How can a small helical protein grip a surface that is largely polar? This site on a Lactobacillales flavodoxin mixes glutamates, glutamines and arginines with a few greasy side chains, so a binder must cover nonpolar patches without stranding charges. The structures and binding outcomes below all come from computation, and none has been measured.

Target sequence: MIAANEHEKEETTMATQKTLIVYYSRTGNTRAVAELIQAKIGGDLVQLKTTAARPKNYRAEVELNQEEQENNVLPELETKIPNFANHNRIFIGTPTWNMALPQAVVSFLKEHDFADKTVIPFNTNGGYGAGSVFTQIKREAKGAAVLRGYSVKGGEEISGRLLVIKGNKKVAVAQEVDHWLSAINVK

Starting binder, 67 residues: MSEEEREKAFVRRVKRMLKIYREHYKDGEISGKEVLAYLHHLRRLYGFPESDPLFIEKVEEVLRVIR

Computed backbone of the complex, before any changes:
Amino acid sequence: MIAANEHEKEETTMATQKTLIVYYSRTGNTRAVAELIQAKIGGDLVQLKTTAARPKNYRAEVELNQEEQENNVLPELETKIPNFANHNRIFIGTPTWNMALPQAVVSFLKEHDFADKTVIPFNTNGGYGAGSVFTQIKREAKGAAVLRGYSVKGGEEISGRLLVIKGNKKVAVAQEVDHWLSAINVK
Amino acid sequence: MSEEEREKAFVRRVKRMLKIYREHYKDGEISGKEVLAYLHHLRRLYGFPESDPLFIEKVEEVLRVIR
């Protein structure tokens, strides 16, 4: 009797898994990874956007973000996620800017309750690692089970190659994403 | 941007980088190798040659921090 109830509970829980894939992306690299995750496991794909327009120039936005980071400014989000609470598995995608989380992602993390959810970060960076991104997500997602994240090199600002996860690179990243998702027991 | 403004901006970015490293090195998420690579990125972003005395000074400072 007890074993049958646990089997029924596990099957019901697995059958009601609801995945959110939320990301912040300026150059499209983080968006490309988010789309690859959705293609492999499904889920609701949501792009974070701020209420106020960000600078059209990529470098200018990164500089604005540095000022926001230094002054603890949290930009207001235009993006709203109705039914956020109904998702039990949250992928959070972000670039690394100025060695840390973009402040738009910090705004997202502070606006929602992550208790009892599974949080899975993914990251694109300029070739210098994820910085403090994963530590910050773990710290802000209080009460969540935060799984091992995936990080990959995106564009390089100096060379002007901003969106690089396309074509053959996207195929290689898709294979890495598949291996990562298997390794953390998501697929 | 004047040379003085460019140098001040570079130094400000290096100080921020080191602050983040000091806050997070125990977490294993930021390596000394990554910090050095990021310092070279800042050098290129602000247009300093590798021989620049300010850059060399910051390399020495970073090496003392990440050792």

Every mutation is in the binder, and each variant is built on and compared with the current lead, initially this starting design.

Does H24E with E29K weaken or strengthen predicted binding? Binder His24 rests against target Ser132 and Thr135, while Glu29, in a loop, grazes target Gly131, Phe134 and Thr135.

Result: It weakens greatly, and the lead stands. Both new side chains hydrogen-bond to target Thr135, but position 24 stops packing against it. Polar bonds may be poor compensation for losing a ring.

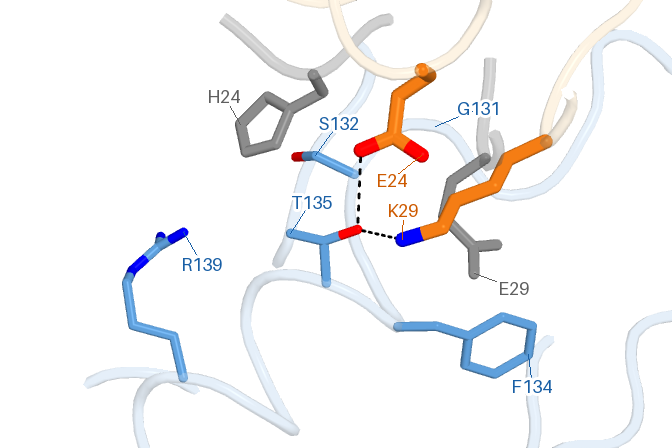
H24E and E29K near target Ser132, Phe134 and Thr135, with old side chains gray, new ones orange and target residues blue. Dashes in these pictures mark polar contacts in a single prediction; the text follows the consensus of the predictions, so the two can differ.

Is predicted binding diminished by H24Y with E34D? Binder His24 meets target Ser132 and Thr135, and Glu34, in helix 2, meets target Tyr128.

Result: No, it is enhanced, and both mutations carry forward. Tyr24 extends to target Gln136 and Arg139, and binder Glu23 and Asp27 gain salt bridges to that arginine. Asp34 keeps the old contact, so the larger ring is the likelier contributor.

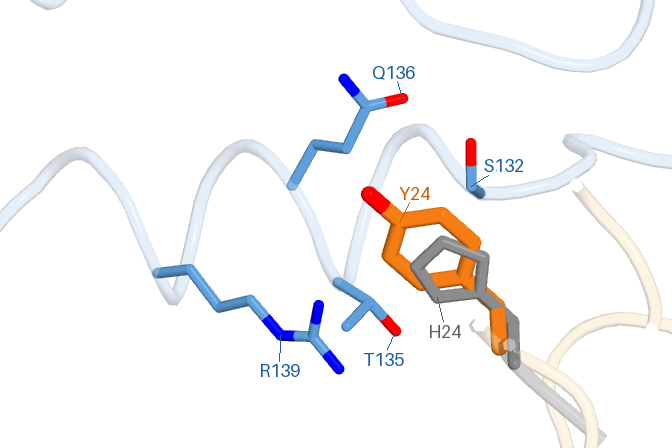
H24Y beside target Ser132, Thr135, Gln136 and Arg139.

Is Y24Q with Y38W predicted to strengthen or weaken binding? Binder Tyr24 covers the target's Ser132–Arg139 stretch, and Tyr38, in helix 2, contacts target Met99 and Tyr128.

Result: Predicted to weaken it sharply, so neither stays. The binder shifts, with Gln24 now bonding to the backbone of target Gln69 and Trp38 adding target Asn98. A lost anchor or extra bulk could explain the move.

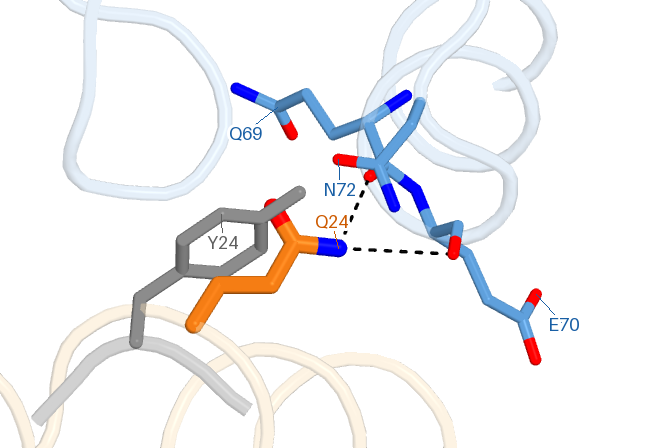
Y24Q near target Gln69, Glu70 and Asn72, with the old binder overlaid on the new pose.

Is the R16F, E29Y variant predicted to bind worse than the current lead? Binder Arg16, in helix 1, lies against target Gln69 and Glu70, and Glu29 against target Phe134.

Result: No, it is better and becomes the lead. Phe16 adds target Asn98, Tyr29 keeps Phe134, and binder Ile20 gains target Ala100. A flat ring can pack even against polar side chains, which may help here.

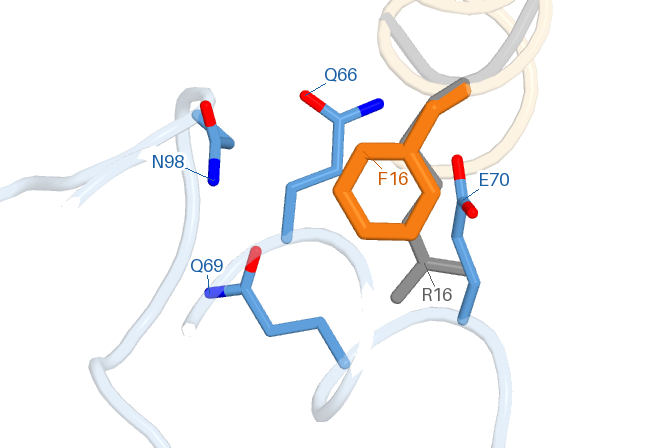
R16F among target Gln66, Gln69, Glu70 and Asn98.

Should I30T with R44Y be considered a predicted gain of binding? The binder's loop residue Ile30 touches target Gly131 and Ser132, while Arg44, in helix 2, hydrogen-bonds to target Tyr128 and touches Ile158.

Result: No, it loses binding and is set aside. Thr30 trades packing for a bond to the target's Gly131 backbone, and Tyr44 retains only Ile158. Reduced nonpolar contact is a plausible cause.

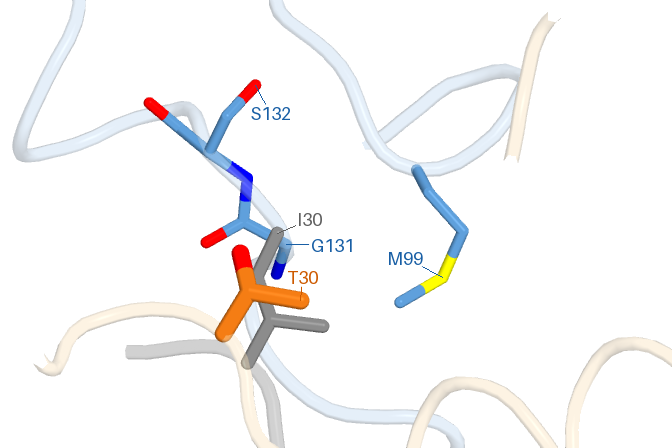
I30T near target Met99, Gly131 and Ser132.

Does Y24L with H41T weaken or strengthen modelled binding? Binder Tyr24 spans the target's Ser132–Arg139 stretch, and His41, in helix 2, hydrogen-bonds to target Tyr128 and packs against it and Ile158.

Result: It weakens greatly, leaving the lead unchanged. Leu24 reaches only target Ser132, and Thr41 hardly meets Tyr128. Both replacements seem too small to do the rings' work.

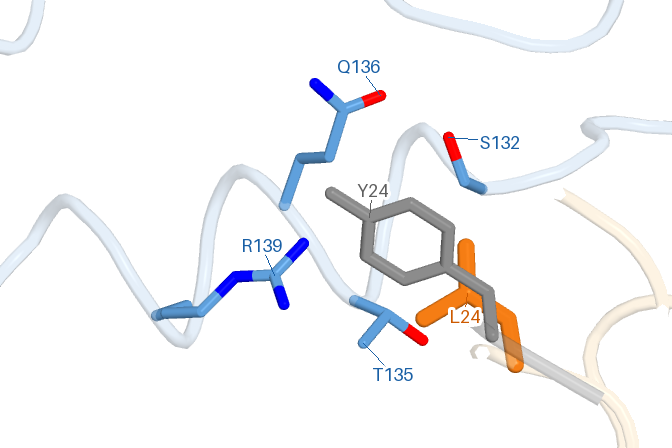
Y24L beside target Ser132, Thr135, Gln136 and Arg139.

Is predicted binding diminished by Y24E with L45K? Binder Tyr24 reaches from target Ser132 to Arg139, and Leu45, in helix 2, nestles against target Arg59, Glu157 and Ile158.

Result: Yes, diminished, and both are dropped. Glu24 forms a salt bridge with target Arg139, and Lys45 with target Glu63 and Glu157. Charges are costly to strip of water, and these pairs apparently do not repay the lost packing.

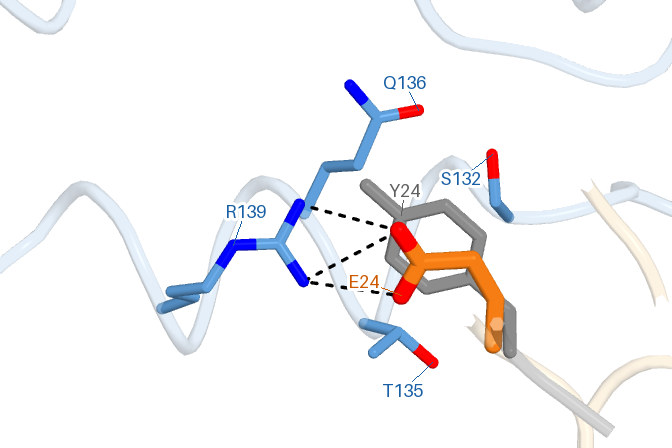
Y24E beside target Ser132, Thr135, Gln136 and Arg139.

Is R13I with D34P predicted to strengthen or weaken binding? Binder Arg13, in helix 1, hydrogen-bonds to target Gln66 and Asn98, and Asp34 leans on target Tyr128.

Result: Predicted to weaken it, so the lead holds. Ile13 touches the same partners without hydrogen bonds, while Pro34 only brushes target Met99 and Tyr128. Proline may disturb helix 2, though its effect is not isolated.

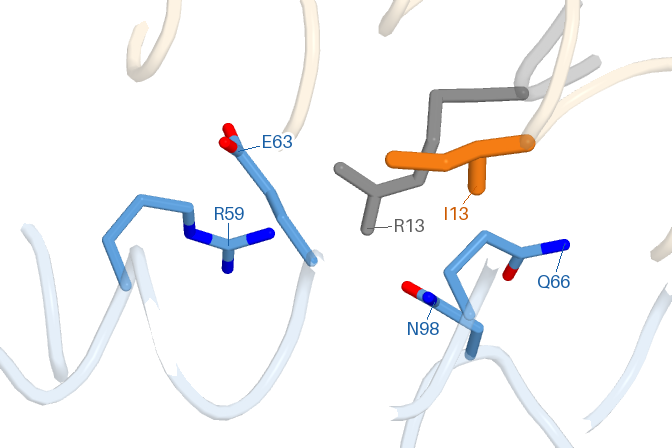
R13I near target Arg59, Glu63, Gln66 and Asn98.

Is the F16K, Y38F variant expected to bind worse than the current lead? Binder Phe16 contacts target Gln69, Glu70 and Asn98, and Tyr38 contacts target Met99 and Tyr128.

Result: Yes, it is worse and is discarded. Phe38 preserves both contacts, whereas Lys16 merely skims target Gln69. That points to the lost ring at 16, which a flexible charged chain replaces poorly.

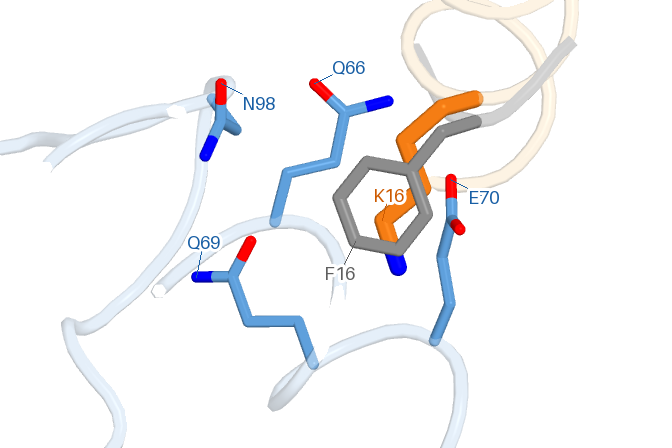
F16K among target Gln66, Gln69, Glu70 and Asn98.

Should S31T with V59L be considered a predicted gain of binding? Neither binder Ser31, in the loop, nor Val59, in helix 3, touches the target steadily.

Result: No, binding is neutral, and the lead is kept. The replacements make no steady contact either, which probably explains why these conservative swaps matter little.

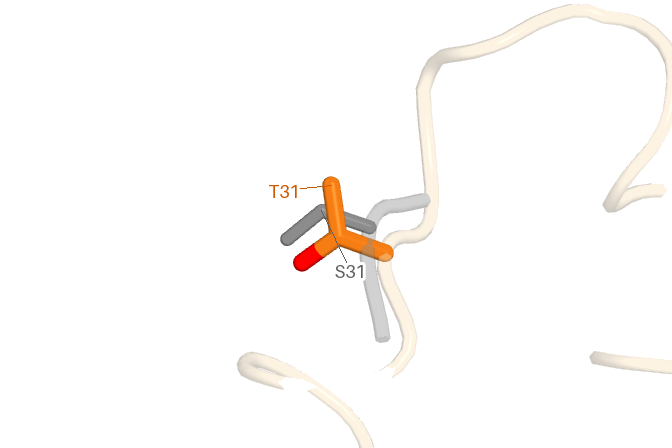
S31T, with no target residue close enough to draw.

Does R13G with L45V weaken or strengthen predicted binding? Binder Arg13 bonds to target Gln66 and Asn98, and Leu45 sits against target Arg59, Glu157 and Ile158.

Result: It strengthens, and both join the lead. Gly13 scarcely touches target Gln66, and Val45 keeps Arg59 and Ile158. Binder Arg12, His41 and Tyr46 gain hydrogen bonds to target Gln66, Glu157 and Arg59, respectively. Smaller side chains may let these neighbors settle closer.

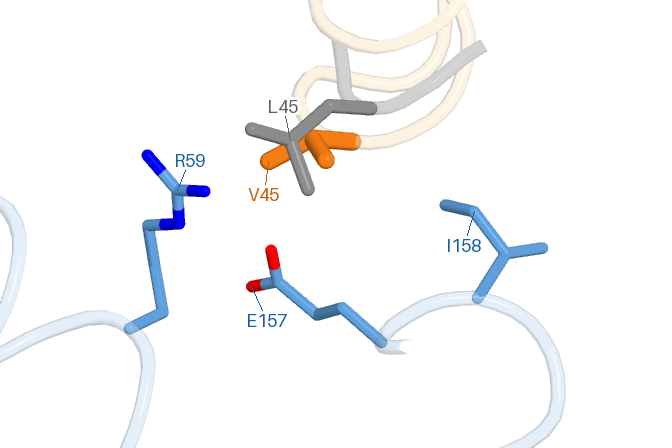
L45V beside target Arg59, Glu157 and Ile158.

Is modelled binding diminished by I20M with Y24H? Binder Ile20, in helix 1, contacts target Met99 and Ala100, and Tyr24 covers the target's Ser132–Arg139 stretch.

Result: Yes, diminished, and neither is kept. Met20 retains both partners, but His24 holds only target Ser132, and both salt bridges to target Arg139 disappear. Tyrosine's reach seems to support those neighboring pairs.

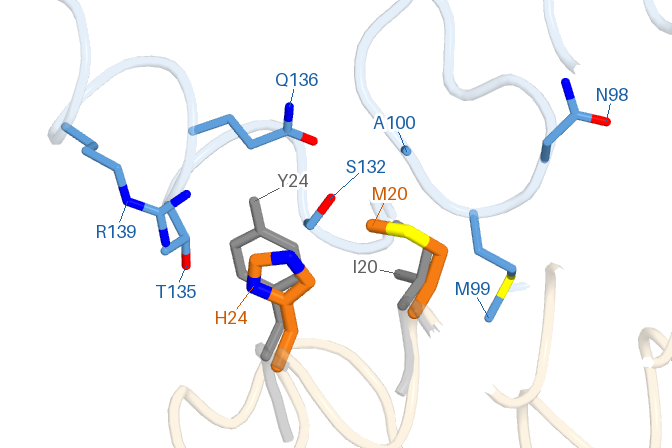
I20M and Y24H near target Met99, Ala100, Ser132 and Arg139.

Is R12Q with Y29N predicted to strengthen or weaken binding? Binder Arg12, in helix 1, has a salt bridge to target Glu70 and a backbone-mediated bond to Gln66, while Tyr29 rests on target Phe134.

Result: Neither; predicted binding stays about the same, and the lead remains. Gln12 keeps the Gln66 bond and hydrogen-bonds to Glu70, while Asn29 leaves Phe134. Neither the charge nor this ring appears essential, suggesting that Phe16 drove the earlier gain.

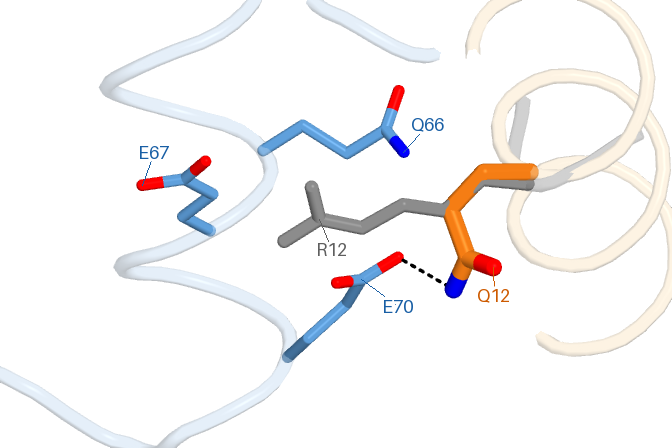
R12Q beside target Gln66, Glu67 and Glu70.

Is the I20L, D34F variant predicted to bind worse than the current lead? Binder Ile20 meets target Met99 and Ala100, and Asp34 meets target Tyr128.

Result: Yes, far worse, so it is dropped. Leu20 loses target Ala100, Phe34 adds target Met99, and binder His41 parts from target Glu157. The bulky ring might displace helix 2, but the contacts do not clearly explain so large a loss.

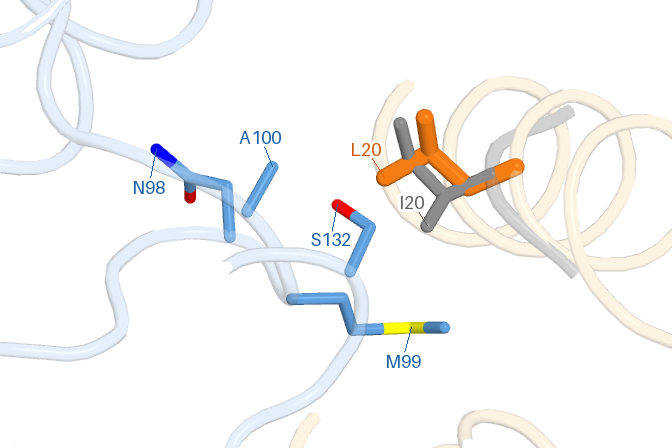
I20L near target Asn98, Met99, Ala100 and Ser132.

Should A37N with R44N be considered a predicted gain of binding? In binder helix 2, Ala37 touches target Tyr128, and Arg44 touches target Ile158.

Result: No, binding is neutral, and the lead is unchanged. Each asparagine keeps its predecessor's contact, suggesting that both positions tolerate a modest polar side chain.

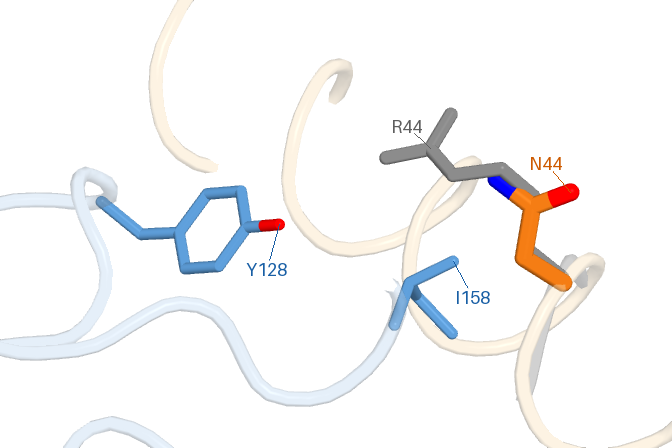
R44N beside target Tyr128 and Ile158.

The best design overall carries R13G, R16F, H24Y, E29Y, E34D and L45V. It is predicted to bind far better than the start, with a confidently modelled interface.

Final sequence: MSEEEREKAFVRGVKFMLKIYREYYKDGYISGKDVLAYLHHLRRVYGFPESDPLFIEKVEEVLRVIR

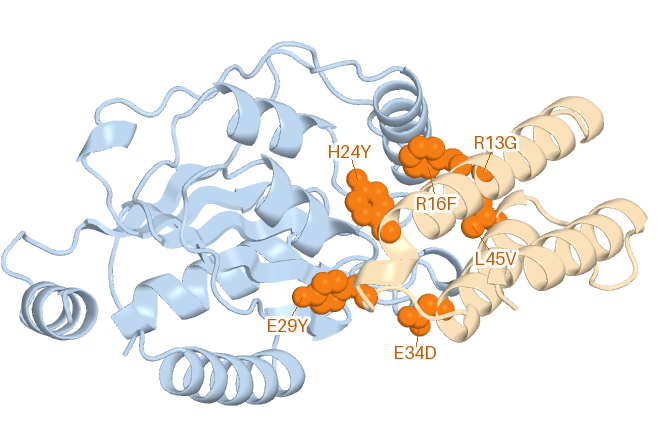
The final complex, with the target pale blue, the binder pale orange and side chains that differ from the start as orange spheres.

What does this target want? Because the mutations come in pairs, individual preferences are inferences. The predictions most consistently favor tyrosine at binder position 24, lying along the target's Ser132–Arg139 helix, with binder Glu23 and Asp27 pairing with Arg139. They also favor phenylalanine at 16, against target Gln69, Glu70 and Asn98.

Around target Met99, Gly131 and Tyr128, they support keeping binder Met17, Ile20, Ile30 and Tyr38, with a short aspartate at 34. Small residues at binder 13 and 45 are favored together, alongside hydrogen bonds from His41 and Tyr46. Binder positions 12, 29, 37 and 44 appear more forgiving.

The predictions disfavor shrinking the rings at 16, 24 or 41, placing proline or a bulky ring at 34, and trading broad packing for new charges or hydrogen bonds.